# Side-chain chemistry of a nanobody against a Bacteroidota DUF493 protein

The site on this DUF493 domain-containing protein from Bacteroidota posed a mixed chemical problem. A binder had to cover nonpolar side chains, including Phe6 and Tyr76 on the target's helices and Met86 and Leu88 in its terminal loop, while accommodating the target's charged Glu77 and Lys83 and the polar backbone of that loop.

Target sequence: MEPSQFRDLLNENNAWPSVYMFKFICPSDASTIAEVKGLFQGEISDLVMRDSSNGNYVSITIKTRVHDAGEVITYYEKASHIKGLMAL

Starting nanobody (VHH, 122 residues): QVQLQESGGGSVQAGGSLTLSCAASGYTDSIKVMGWFRQAPGKENEGVAAINLDGGIATYADSVKGRFTISRDNAKDTVYLRMNSLKPEDTAIYYCASARLAVFPPEAYTYWGQGTQVTVSS

A model of the two together, with the target as the first chain:
């Protein structure tokens, strides 16, 4: 599981519950994009996508309501299993 | 437990190049991302570059974009930082780090190397 340092940083910078913004960079193929969207199971309050200049990658910004730092970390854990993804 | 060993640091003139390497050992199957961070005297630790080991997506700090390239070898346990067009402001201790989460900010990284000095003289 994530070190307590990351959880502490999330708690210091956020008040819960809140709308949290996730930013991902991943390969721009349809199956990867679907995996990213699928992590949120219809909980998305806002979604913005932008292609890289060469079209190989996509930036995906997702806003969703979260109830605590643990929920944020759980989203990052699930996202980390998606090939080629980096959360910013 | 993961151990990280940096190499390749040194002194170069401005405009020069260096390549850093970082070898990971131990429980490396848990590693999702490896990255390079640097700390100049009197400054906070800053992210330089990171790469997802499962797919090869690289992220860079704006200050190094276009000059530095992070890469991995085919075995996935070693990453490199090729640094071109070096500037005096690139002078810092460079740290390799690894994370189980594919996240760029340094707070997400669990294991850290000892650091290697890079000095760029004008």

Residues were numbered sequentially along each chain, not by an antibody scheme. All structures and effects on binding were computed from modelled complexes, and none was measured. In each step, a script mutated the parent, meaning the best design up to that point.

## 1. p.Leu101Gln

Leu101 in the binder's CDR3 lay against target Glu2, Phe6, Tyr76 and Glu77. The predicted effect of p.Leu101Gln on binding was strongly unfavorable, and the parent was kept. No reliable pose emerged, possibly because a polar amide was a poor substitute for leucine beside two aromatic rings.

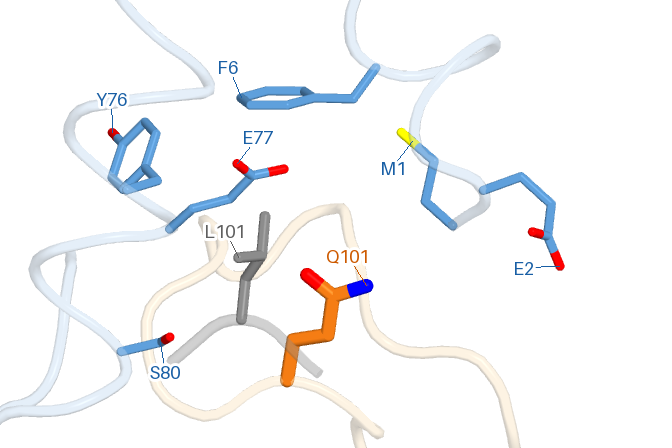
Close-up of p.Leu101Gln, with the old side chain in gray, the new one in orange and target residues, including Phe6, Tyr76 and Glu77, in blue. Dashes in these pictures mark polar contacts in a single prediction; only those that persist from model to model count as bonds in the text.

## 2. p.Asn52Thr

Asn52 in CDR2 touched target Gly84 and hydrogen-bonded to the backbone of target Leu85. Modelled binding under p.Asn52Thr was severely impaired, and the mutation was dropped. The variant could not be placed with confidence. Threonine, shorter and β-branched, may have been unable to reach the same backbone group.

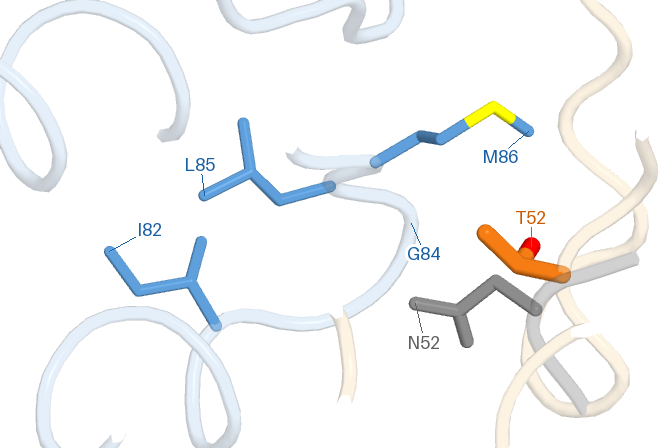
The p.Asn52Thr site with target Ile82, Gly84, Leu85 and Met86.

## 3. p.Ala50Leu + p.Arg100Met

Ala50 in CDR2 grazed target Met86, while Arg100 in CDR3 touched target Met1 and formed a salt bridge with target Glu77. This variant's predicted binding was far weaker than the parent's, and it was discarded. Its pose was uncertain. Loss of the charge pair or crowding by leucine could each have been responsible.

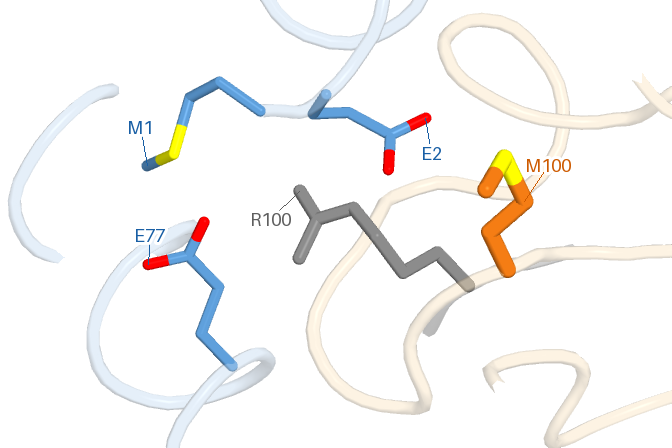
The p.Arg100Met site, laid onto the parent's pose, with target Met1, Glu2 and Glu77.

## 4. p.Pro105Arg

Pro105 in CDR3 made only glancing contact with target Ala87 and Leu88. The mutation appeared to leave predicted affinity much higher, and the variant became the parent. Arg105 hydrogen-bonded to target Tyr20, Tyr76 and the Leu88 backbone, and also rested against Leu88. Binder Phe104 gained contact with target Met86, while binder Thr59 lost target Leu88. A long hydrogen-bond donor probably reached polar groups that proline could not.

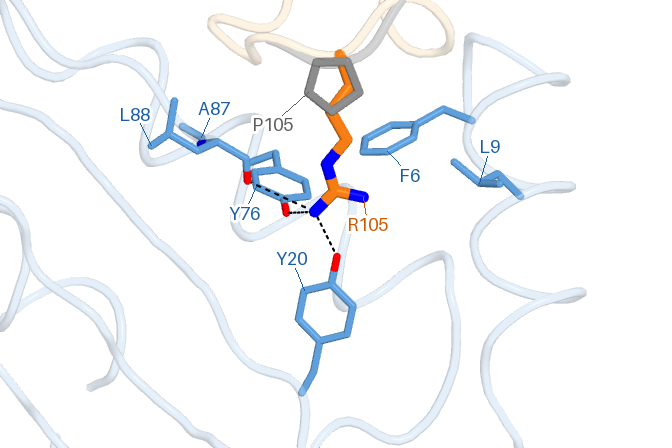
Close-up of p.Pro105Arg with target Tyr20, Tyr76, Ala87 and Leu88.

## 5. p.Ile57Leu + p.Ala102Val

Ile57 in CDR2 contacted target Cys26, Pro27, Tyr57 and Gly84. Ala102 in CDR3 touched target Ser80, and its backbone hydrogen-bonded to target Ser80 and Ala87. On this prediction, the pair made binding stronger, and both were carried forward. Leu57 exchanged target Pro27 for Ile25, Val102 kept its bonds and added target Met86, and binder Lys32 reached target Ser80. Better nonpolar filling was a plausible cause, although neither mutation was tested alone.

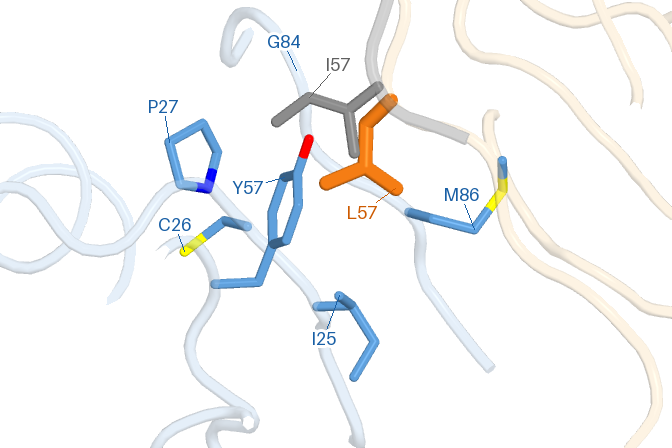
The p.Ile57Leu site with target Ile25, Cys26, Pro27, Tyr57 and Gly84.

## 6. p.Thr28Ile + p.Val33Leu + p.Val103Leu

In CDR1, Thr28 had no stable target contact and Val33 touched target Met86. Val103 in CDR3 met target Tyr76 and Ala87. With all three mutations, the binder was expected to grip far more loosely, so the parent stood. Ile28 stayed off the target, Leu33 kept its contact, and Leu103 added target Phe6 and Leu88. Elsewhere, contacts with target Cys26, Ser80 and Lys83 were lost, although binder Leu57 gained target Met86. Added bulk may have shifted the loops.

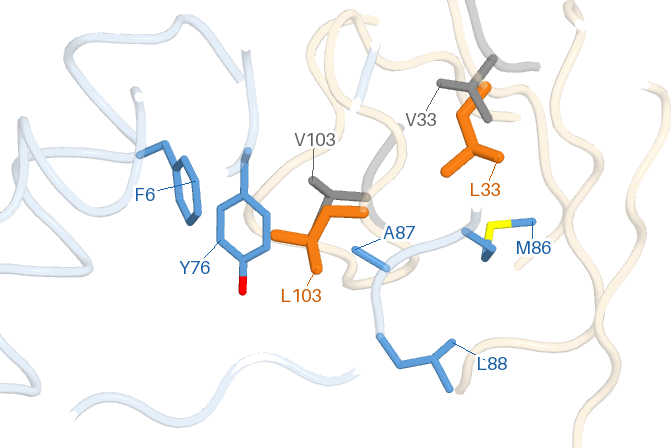
Close-up of p.Val103Leu and p.Val33Leu with target Phe6, Tyr76, Met86, Ala87 and Leu88.

## 7. p.Val103Leu

Binder Val103, against target Tyr76 and Ala87, was next mutated alone. The computed effect was neutral, and the parent was retained. Leu103 again added target Phe6 and Leu88, while binder Leu57 traded target Cys26 for Leu85. Leucine was thus tolerated, which suggested that the loss in step 6 involved one or both CDR1 mutations.

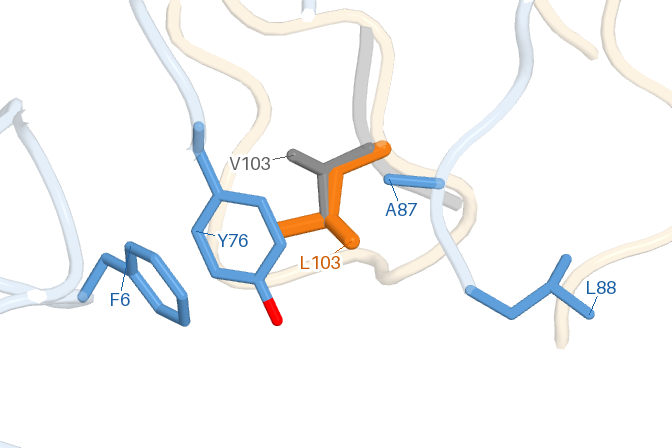
The p.Val103Leu site with target Phe6, Tyr76, Ala87 and Leu88.

## 8. p.Asp29Gly

Asp29 in CDR1 made no persistent contact with the target. Predicted binding under p.Asp29Gly was preserved, and the parent stayed. Gly29 made no lasting contact either, consistent with a position outside the interface.

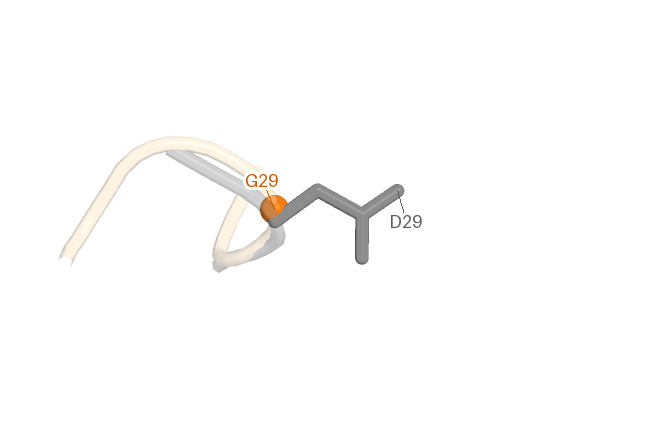
Close-up of p.Asp29Gly, with no target residue near enough to be drawn.

## 9. p.Leu57Tyr + p.Thr110Tyr

Binder Leu57 lay against target Ile25, Cys26, Tyr57 and Gly84, and Thr110 in CDR3 brushed target Met1 and Pro3. This variant's modelled binding was on par with the parent's, and it was not adopted. The binder's new Tyr57 exchanged target Cys26 for Met86, its Tyr110 found no stable partner, and its Arg100 gained target Glu2. Both positions seemed to have room for a ring.

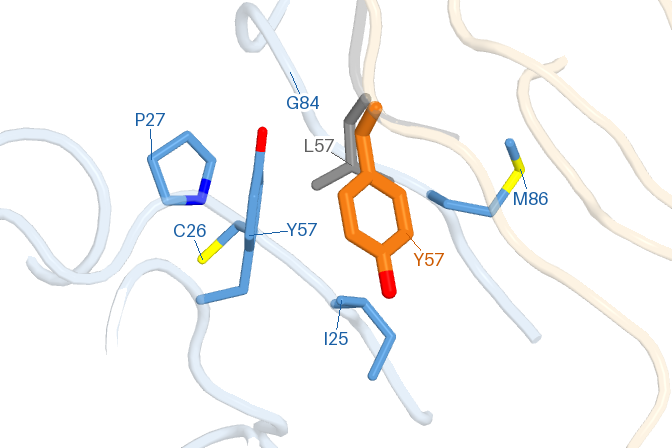
Binder p.Leu57Tyr with the target's Ile25, Cys26, Tyr57, Gly84 and Met86.

## 10. p.Leu101Asp

Binder Leu101 contacted target Phe6, Tyr76 and Glu77 in this parent. Aspartate appeared to leave computed affinity far lower and was rejected. No dependable pose was obtained. A carboxylate would be costly to bury near target Glu77, but uncharged glutamine had also fared badly, so lost hydrophobic packing was the likelier shared cause.

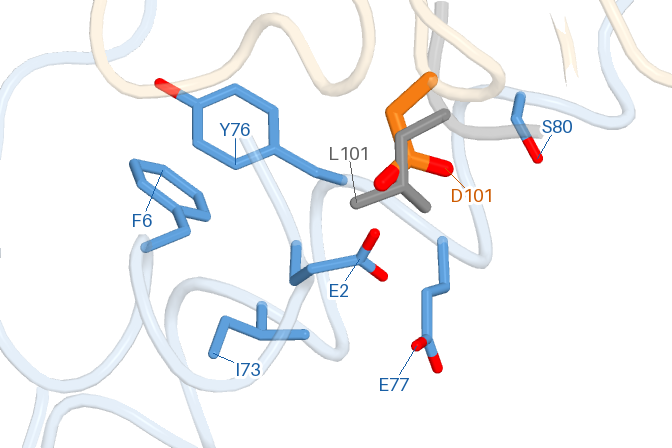
Close-up of p.Leu101Asp with target Phe6, Ile73, Tyr76 and Glu77.

## 11. p.Asp54Gln + p.Ala108Glu + p.Tyr109Phe

Asp54 in CDR2 touched target Lys83 and shared a backbone hydrogen bond with target Gly84. In CDR3, Ala108 rested on target Phe6 and Tyr109 skimmed target Pro3. By this prediction, the mutations made binding much weaker, and none was kept. The model gave no trustworthy arrangement. A larger, charged residue against target Phe6 was one possible cause, but the three effects could not be separated.

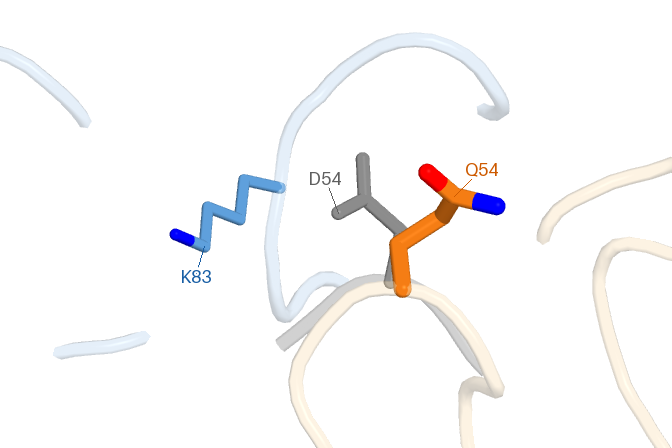
The p.Asp54Gln site, superposed on the parent's pose, with target Lys83.

## 12. p.Thr110Asp

Binder Thr110 lay just within reach of target Met1 and Pro3. Once mutated, the binder was predicted to grip about as tightly as the parent, which was retained. Asp110 made the same marginal contacts, suggesting that this rim position was largely indifferent to charge.

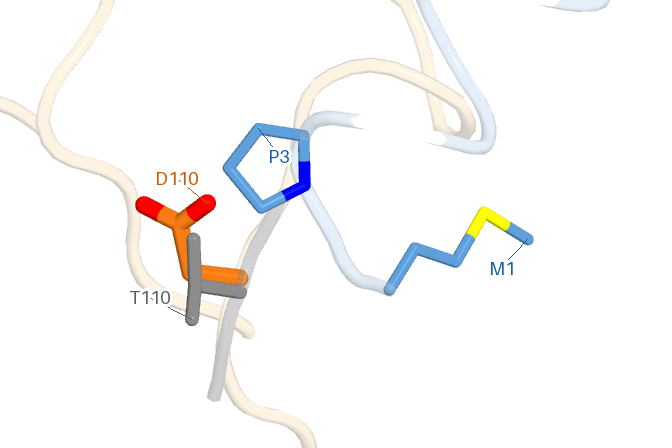
Close-up of p.Thr110Asp with target Met1 and Pro3.

## 13. p.Ile51Val + p.Phe104Tyr

Ile51 in CDR2 grazed target Met86. Phe104 in CDR3 covered target Met86 and Leu88 and made a backbone hydrogen bond with target Ala87. The predicted effect of the pair was strongly unfavorable, and both were dropped. The new residues kept these contacts. Binder Lys32, Ala50 and Leu57 lost target Ser80, Met86 and Cys26, respectively, while binder Leu57 gained target Met86 and binder Val102 gained target Leu85. These shifts did not clearly explain so large a loss.

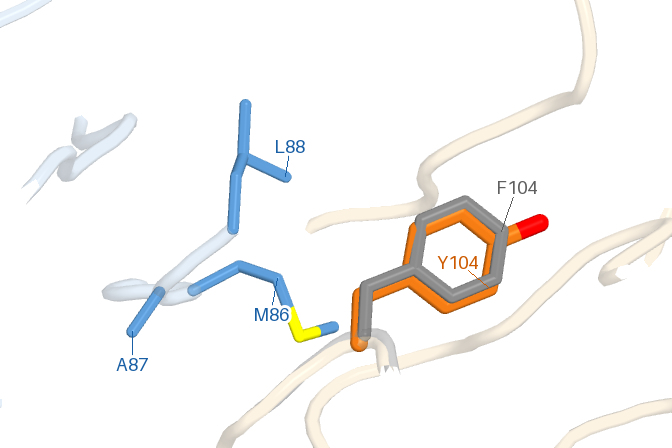
The p.Phe104Tyr site with target Met86, Ala87 and Leu88.

## 14. p.Gly55Pro

Gly55 in CDR2 scarcely met target Lys83 and Gly84. Computed binding under p.Gly55Pro was impaired, and the parent stood. Pro55 pressed against target Lys83, which gained a salt bridge with binder Asp54. However, binder Leu57 lost target Ile25 and Cys26, and binder Ala50 lost target Met86. Replacing the flexible glycine may have reshaped the loop at its neighbors' expense.

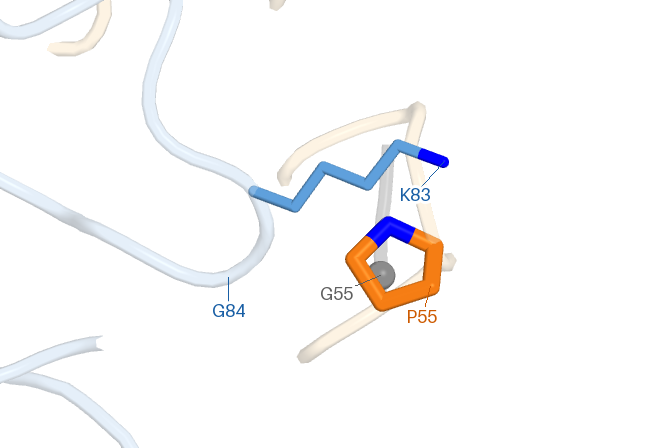
Close-up of p.Gly55Pro with target Lys83 and Gly84.

## 15. p.Asp54Arg + p.Val103Leu + p.Thr110Asp

Binder Asp54 engaged target Lys83 and Gly84, binder Val103 touched target Tyr76 and Ala87, and binder Thr110 brushed target Met1 and Pro3. This variant's predicted binding was stronger than that of the parent, which it replaced. Arg54 kept aspartate's contacts, Leu103 added target Phe6 and Leu88, and Asp110 had no stable partner. The latter two mutations had each been neutral alone, pointing to Arg54 or to the combination. The contacts did not explain the gain.

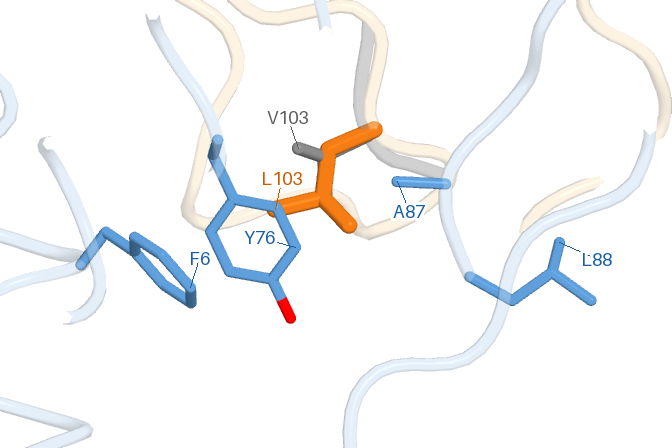
Close-up of p.Val103Leu beside target Phe6, Tyr76, Ala87 and Leu88.

## 16. p.Lys32Gln + p.Arg54Ile + p.Arg100Met

Lys32 in CDR1 touched target Ser80, binder Arg54 engaged target Lys83 and Gly84, and binder Arg100 met target Met1 and paired with target Glu77. The mutations appeared to leave modelled affinity far lower and were discarded. No pose could be assigned reliably. As in step 3, methionine could not form the salt bridge, a plausible but unisolated cause.

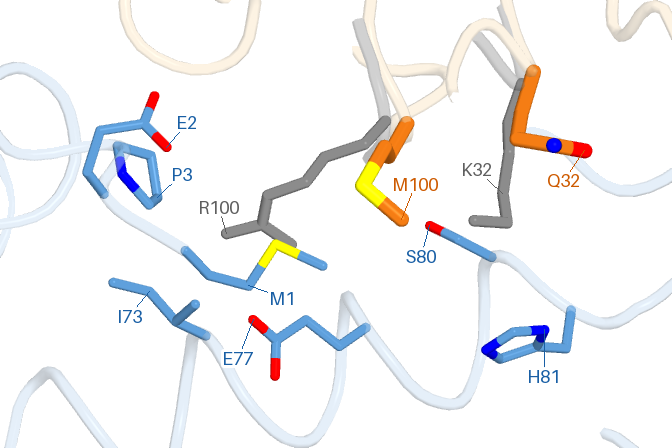
The p.Arg100Met and p.Lys32Gln sites, laid onto the parent's pose, with target Met1, Glu77, Ser80 and His81.

## 17. p.Arg100Ile + p.Glu107Tyr

In CDR3, Arg100 contacted target Met1 and Glu77, and Glu107 lay along target Gln5, Phe6 and Leu9. On this prediction, the pair made binding far weaker, and the parent was kept. Ile100 lost the salt bridge and only grazed target Met1 and Ser80, while Tyr107 kept target Phe6 and Leu9 but lost Gln5. The missing charge pair was again suspect, although tyrosine may have contributed.

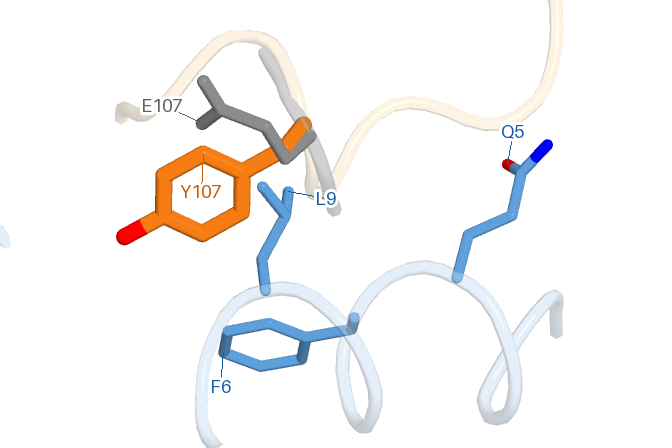
Close-up of p.Glu107Tyr with target Gln5, Phe6 and Leu9.

## 18. p.Ala108Ile

Binder Ala108 sat against target Phe6. With isoleucine there, the binder was expected to hold the target much more loosely, and the mutation was rejected. Ile108 still touched target Phe6, but binder Arg100 lost its packing and salt bridge with target Glu77, and binder Ala50 lost target Met86. The larger side chain probably acted as a wedge, as glutamate might also have done in step 11.

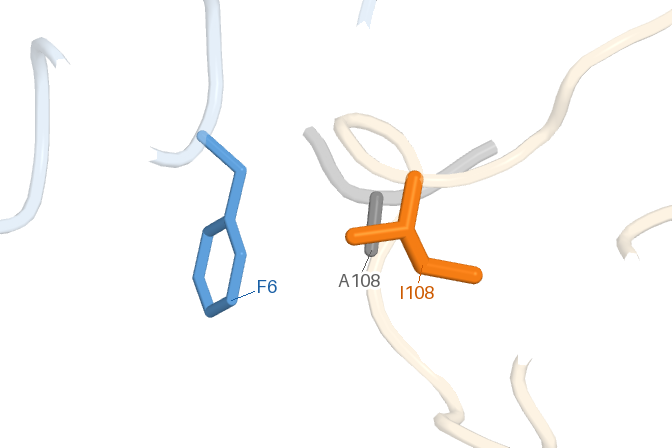
The p.Ala108Ile site with target Phe6.

## 19. p.Gly55Thr

Binder Gly55 lightly touched target Gly84. The computed effect of p.Gly55Thr was strongly unfavorable, and the parent was retained. Thr55 contacted target Lys83 and Gly84, and binder Arg105 gained a hydrogen bond to target Tyr76. However, binder Arg54 lost its backbone bond to target Gly84, and binder Leu57 lost target Cys26. Together with the proline result, this suggested that the loop relied on glycine's small size or backbone freedom.

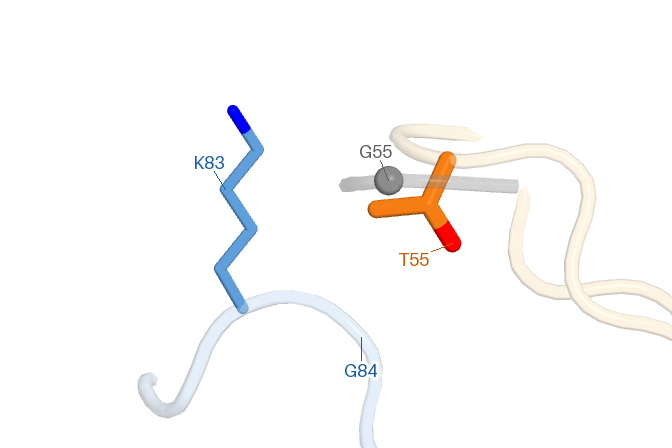
Close-up of p.Gly55Thr with target Lys83 and Gly84.

## The resulting design

The best design came from step 15 and was predicted to bind far better than the starting nanobody. It carried p.Asp54Arg + p.Ile57Leu + p.Ala102Val + p.Val103Leu + p.Pro105Arg + p.Thr110Asp, and its interface was modelled with confidence.

Final sequence: QVQLQESGGGSVQAGGSLTLSCAASGYTDSIKVMGWFRQAPGKENEGVAAINLRGGLATYADSVKGRFTISRDNAKDTVYLRMNSLKPEDTAIYYCASARLVLFRPEAYDYWGQGTQVTVSS

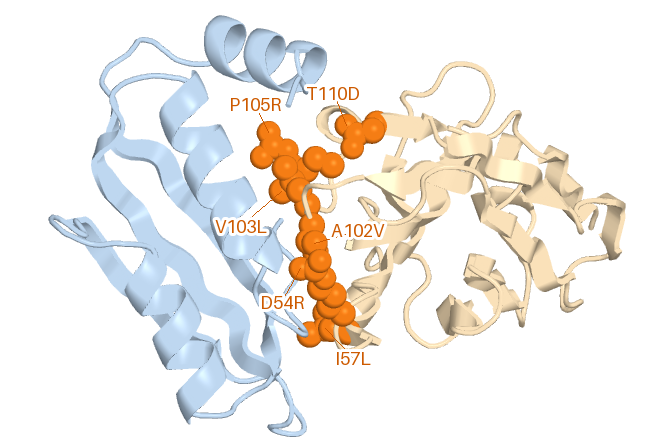
The whole final complex, with the target in pale blue, the binder in pale orange and side chains that differ from the start as orange spheres.

## What the predictions favored

The predictions favored a nonpolar CDR3 core, in which Leu101, Val102, Leu103 and Phe104 covered target Phe6, Tyr76, Met86 and Leu88, and the backbones of binder residues 102 and 104 paired with target Ala87. Arginine was favored on both flanks. Binder Arg100 formed the salt bridge with target Glu77, and every variant lacking it fared far worse, although each carried other mutations. Binder Arg105 gave the only large gain, but in the final model it kept only its packing against target Leu88, so the role of its hydrogen bonds remained uncertain.

In CDR2, the models favored Asn52, bonded to the backbone of target Ile82 and Leu85, along with a backbone bond from position 54 to target Gly84, glycine at 55 and a sizeable, mostly nonpolar residue at 57. Binder positions 29 and 110 accepted the changes tried, and valine and leucine performed alike at 103 when compared alone.

The predictions disfavored polar or acidic residues at binder position 101, threonine at 52, replacement of Gly55 and added bulk at 108. Mutations p.Thr28Ile, p.Val33Leu, p.Ile51Val and p.Phe104Tyr warranted caution but were seen only in combinations. Overall, new local contacts brought no predicted benefit when they came at the cost of the backbone bond to target Gly84 or the salt bridge with target Glu77.